# Shaping a minibinder for an RNA polymerase sigma factor

The target is an RNA polymerase sigma factor, or possibly one domain of it, from the Terrabacteria group. Its site is mostly helical, with leucine- and alanine-rich surfaces, an aromatic patch and several acidic residues.

Target sequence: MAEDSEIVRLFARHDEAAVDAAKQKYGEYLGGVARGILHDARDAEECVNDALLAAWEQIPAAPPANLKAYLKTLTRNICVSRVRSNSALKRKAQQDAEPLDELEELLDGGDVAEQVEAAELAAAISQFLRGRKADERNVFIRRYWFGDSVDDIAKRFGLGQSKVKMTLKRTRDRLRDALRKAGHIT

Starting binder, 66 residues: DDEEEEETLENLRRIKKDPNFKNMVAYFERYKETGNESYLAMIAAFYPGLSVEQVKSVFELYFELQ

All structures and outcomes here are computed, and none has been checked by experiment. Each candidate makes two mutations in the current lead, the best binder so far, and is judged against it.

## The binder's third helix and its flanking loops

What happens with M42I and Y47W?

Prediction: The pair is expected to be harmful. In the current lead, M42 rests on target I125 and loop residue Y47 on target W145. The candidate has no reliable pose, but branched isoleucine or bulkier tryptophan may fit these spots poorly.

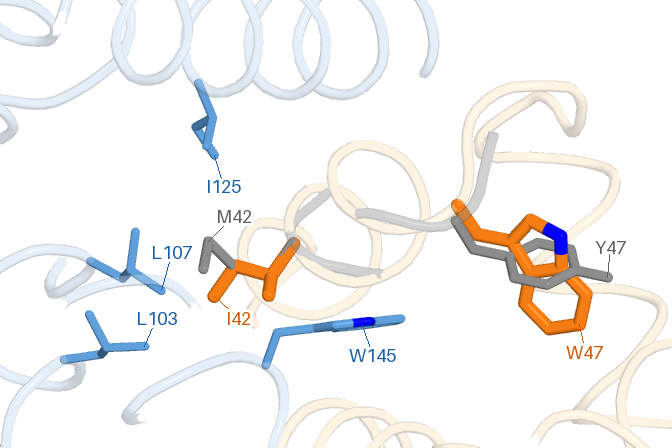
M42I and Y47W overlaid on the current lead's pose, with old side chains gray, new ones orange, and target L103, L107, I125 and W145 blue. Only one of the repeated predictions is pictured each time, with dashes for its possible hydrogen bonds; the text follows the consensus of the predictions, so the two can differ.

How do E33R and M42K fare?

Prediction: They come out as very harmful. Binder E33 has no stable target contact, whereas M42 touches target I125. Placing lysine's charge against that nonpolar surface is a plausible cost, though the new contacts are uncertain.

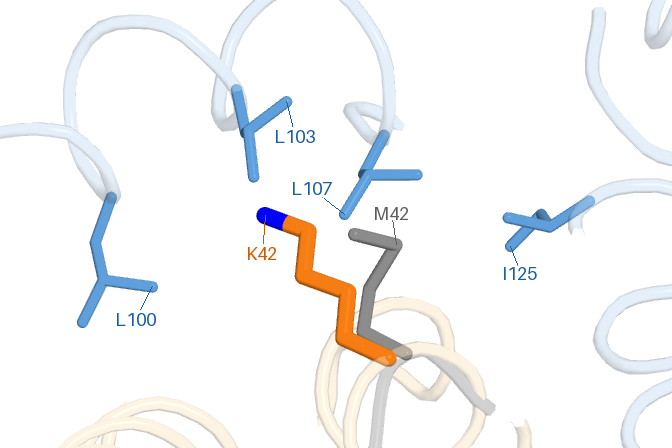
M42K overlaid on the current lead's pose, near target L103, L107 and I125.

What about N36Y with A45G?

Prediction: This is predicted to be harmful, and leaves the binder's placement unclear. Tyrosine replaces a loop amide that hydrogen-bonds to the backbone of target L107. Glycine removes the methyl group lying on target A122 and I125, and may also loosen helix 3.

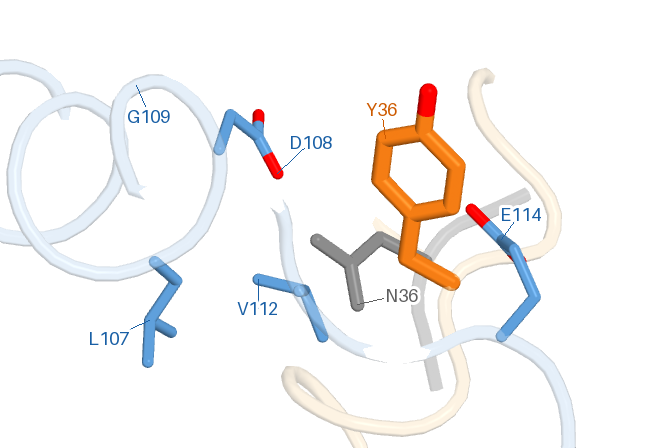
N36Y near target L107, D108, G109 and V112.

## The target's aromatic patch and neighboring helix

What follows from A26W and F46L?

Prediction: A very harmful effect is expected. Binder A26 only grazes target L100, while F46 sits against target L129, F140 and W145. No dependable pose emerges; leucine may underfill the ring's space, or tryptophan may crowd L100.

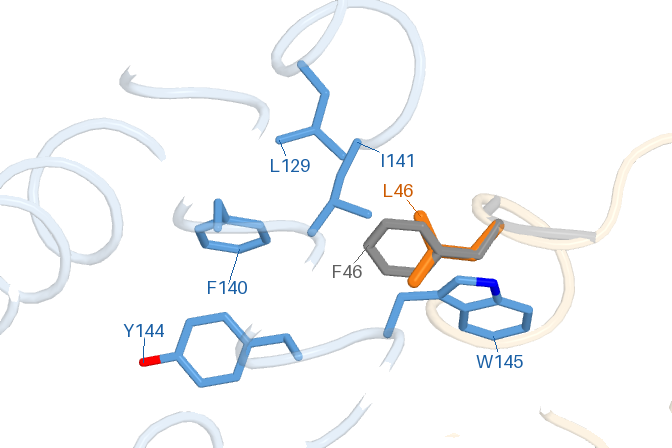
F46L overlaid on the current lead's pose, near target L129, F140 and W145.

How does the binder take N23D and A41K?

Prediction: Together they are predicted to be very harmful. Binder N23 hydrogen-bonds to the backbone of target W145 and F146, and A41 nestles against target L121 and A122. The new arrangement is unresolved, but aspartate cannot donate hydrogen bonds as asparagine does, and lysine may lack room.

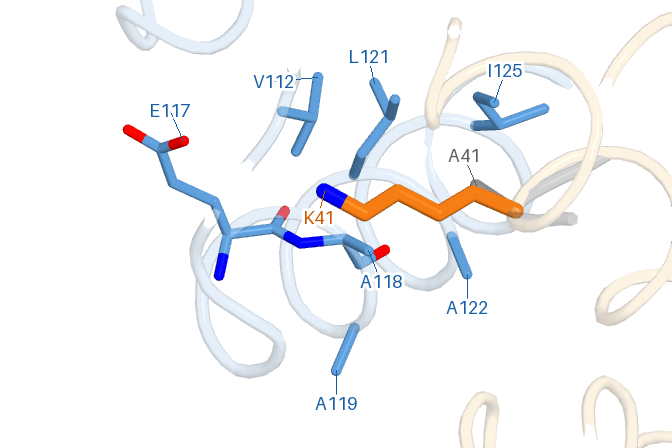
A41K overlaid on the current lead's pose, near target A118, L121 and A122.

What do Y39K and A45L do?

Prediction: They look harmful, and yield no trustworthy pose. Lysine replaces a ring covering target L100 and L107, perhaps giving up nonpolar packing. Leucine may be too long for alanine's place beside target A122 and I125.

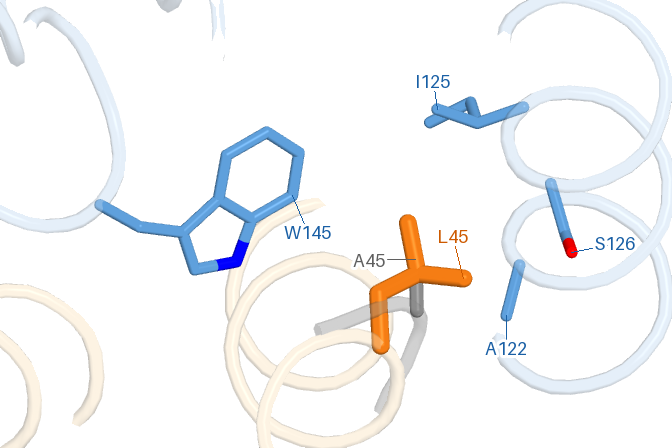
A45L near target A122, I125, S126 and W145.

And A45H with Y47L?

Prediction: This combination is expected to be very harmful. Histidine brings a polar ring to where A45 meets target A122 and I125, while leucine removes an aromatic partner of target W145. Either could matter, as the candidate cannot be placed with confidence.

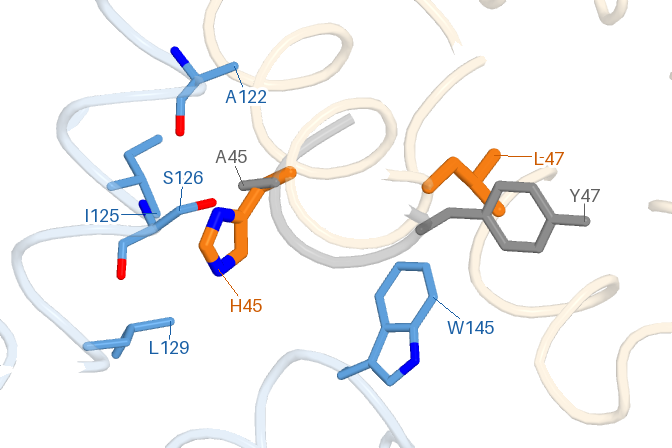
A45H and Y47L overlaid on the current lead's pose, near target A122, I125 and W145.

Where do N23R and F46W leave the design?

Prediction: Their computed effect is harmful, with no settled pose. Arginine may overshoot the backbone of target W145 and F146, which N23 reaches. Tryptophan keeps binder position 46 aromatic but may be too wide beside target L129, F140 and W145.

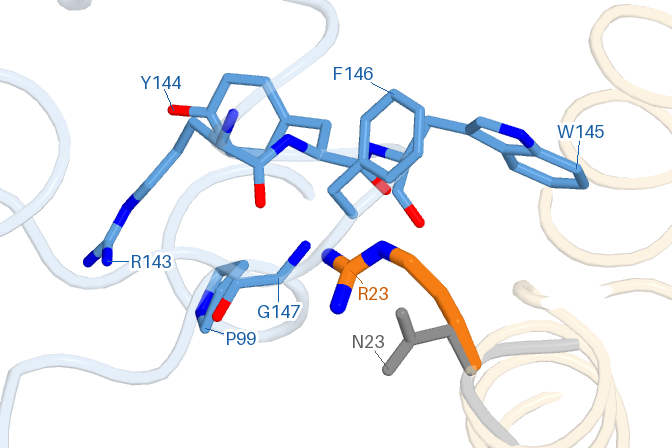
N23R overlaid on the current lead's pose, near target R143, W145 and F146.

What comes of E37D and A41V?

Prediction: Though chemically modest, they are predicted to be very harmful. Binder E37 merely brushes target A118, while A41 lies against target L121 and A122. The new contacts are unknown, but this result and the A41K candidate suggest that position 41 needs to stay small.

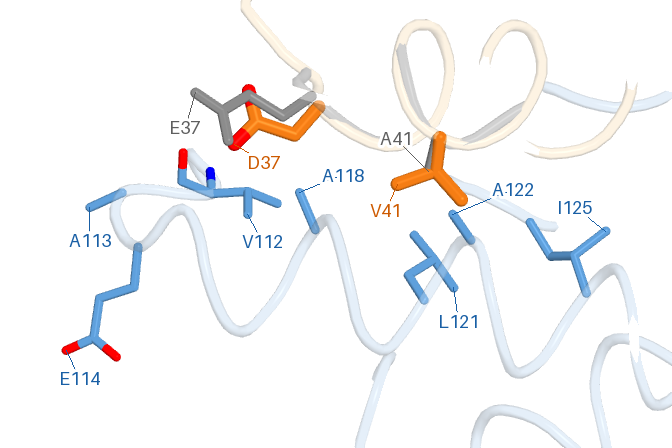
A41V and E37D overlaid on the current lead's pose, near target A118, L121 and A122.

## Around target L100 and W145

What is the effect of N20D and Y39R?

Prediction: It is expected to be harmful. Binder N20 leans on target W145 and F146, and Y39 on target L100 and L107. The resulting pose is doubtful, but as with Y39K, charge may be unwelcome against nonpolar side chains.

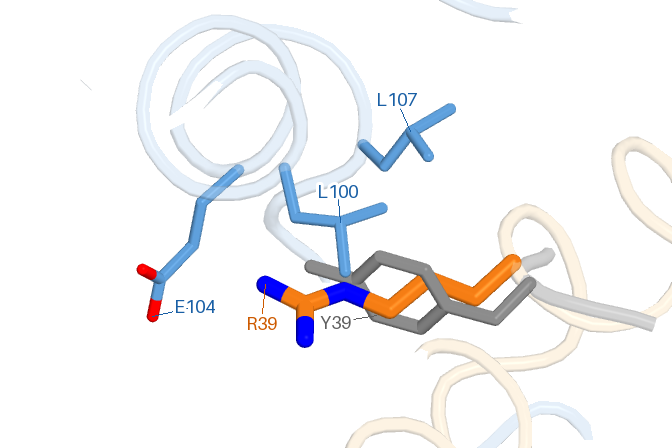
Y39R overlaid on the current lead's pose, near target L100, E104 and L107.

How does F46L fare alongside I43T?

Prediction: This pairing comes out as harmful, with no convincing pose. Binder I43 scarcely reaches target W145, so losing the F46 ring from the aromatic patch seems the likelier cause. Both F46L candidates fall behind, though neither tests it alone.

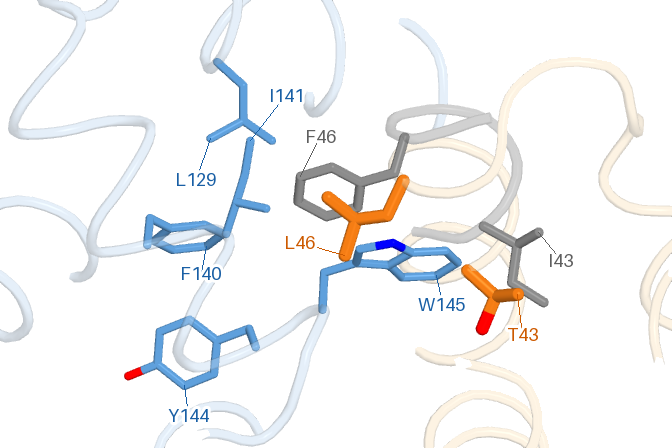
F46L and I43T near target L129, F140 and W145.

What happens with N23I and A44V?

Prediction: They are predicted to be very helpful, and both enter the current lead. Binder position 23 trades hydrogen bonds to the target backbone for packing against target L100, W145 and F146. V44 settles onto target A122, which alanine hardly reaches. Better nonpolar coverage probably explains the gain, though the credit cannot be divided.

Elsewhere, binder N20 switches from packing against target W145 to hydrogen-bonding with its backbone. Binder E37 hydrogen-bonds to the backbone of target A118, a residue that binder L40 now touches. Binder Y39 and M42 lose target L100 and I125, respectively.

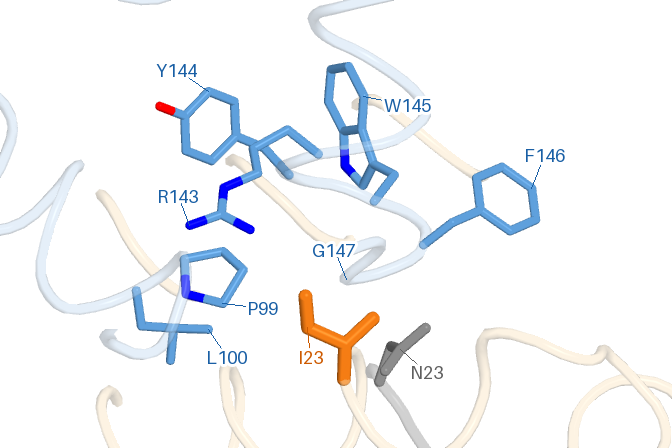
N23I near target P99, L100, W145 and F146.

What about N20M with I23W?

Prediction: The expected effect is very harmful. M20 keeps target F146 but loses the hydrogen bond to target W145. W23 retains isoleucine's partners, adds target P99 and G147, and hydrogen-bonds to the backbone of target Y144. Binder P19 and A45 also gain contacts, but R30 loses its salt bridge to target D101. The lost polar links may outweigh these additions.

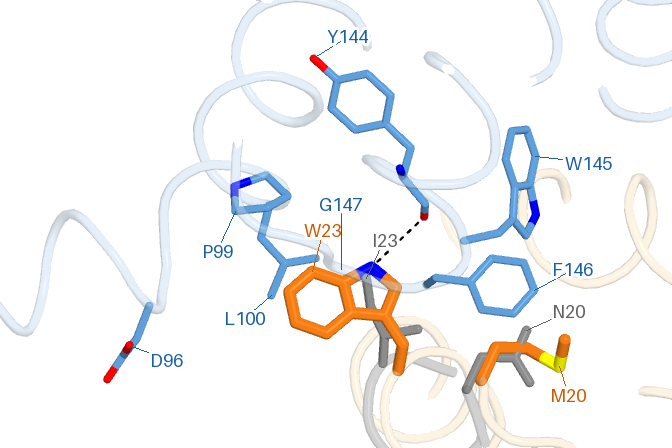
I23W and N20M near target P99, L100, Y144, W145 and F146.

## Along target L107, A118 and I125

How do S38F and A45V fare?

Prediction: The pair is predicted to be helpful and joins the current lead. Where S38 touches only target L107, F38 also reaches L103, I125 and L179. V45 keeps target A122 and adds I125 and W145. Both plausibly fill nonpolar space that smaller side chains leave open. Binder N36 also gains a hydrogen bond to target D111, and E37 meets target V112.

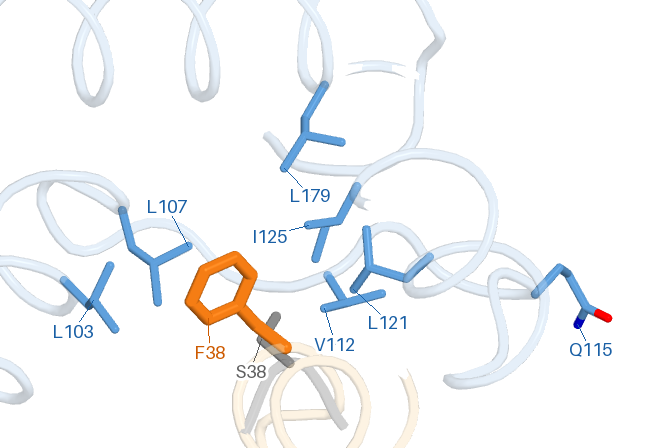
S38F near target L103, L107, I125 and L179.

What do E37Q and V52A do?

Prediction: They are expected to be very harmful. Binder E37 contacts target V112 and A118 and hydrogen-bonds to the latter's backbone, while V52, in helix 4, covers target A118 and A119. Alanine may fall short of that surface, or glutamate's charge may matter; without a reliable pose, the contacts cannot decide.

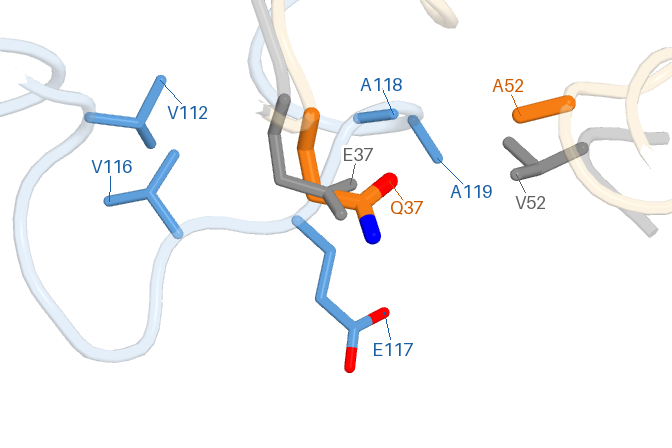
E37Q and V52A overlaid on the current lead's pose, near target V112, A118 and A119.

## The whole interface

The best design carries N23I, S38F, A44V and A45V, and is predicted to be far better than the start.

Its sequence: DDEEEEETLENLRRIKKDPNFKIMVAYFERYKETGNEFYLAMIVVFYPGLSVEQVKSVFELYFELQ

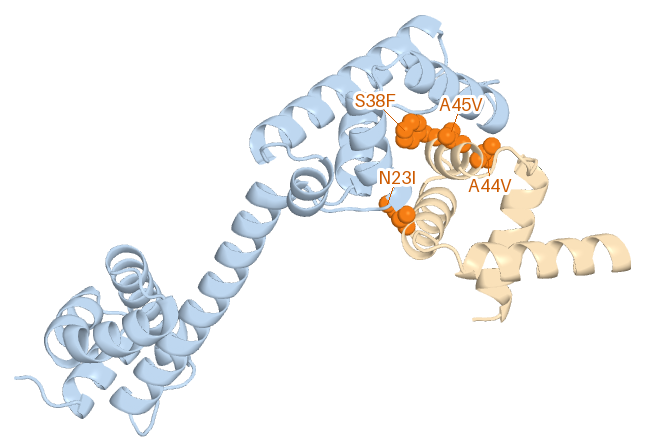
The final complex, with the target pale blue, the binder pale orange, and N23I, S38F, A44V and A45V as orange spheres.

What does this target want from a binder?

The predictions favor nonpolar side chains sized to their places. On binder helix 3, that means an aromatic ring at 38 among the target's leucines, alanine at 41, and valines at 44 and 45 over target A122. Binder M24, M42 and F46 meet target W145, I23 and Y27 cover target L100, Y39 lies on target L107, and V52 on target A118 and A119.

They also favor keeping the polar links: binder R30's salt bridges to target D101 and E104, and hydrogen bonds from binder N20, Y27, N36 and E37. They disfavor candidates with charge at binder positions 20, 23, 39, 41 or 42, extra bulk at 41, tryptophan at 23, glycine, leucine or histidine at 45, or replacements for E37, F46, Y47 or V52. Because the mutations come in pairs, each single-position preference remains an inference.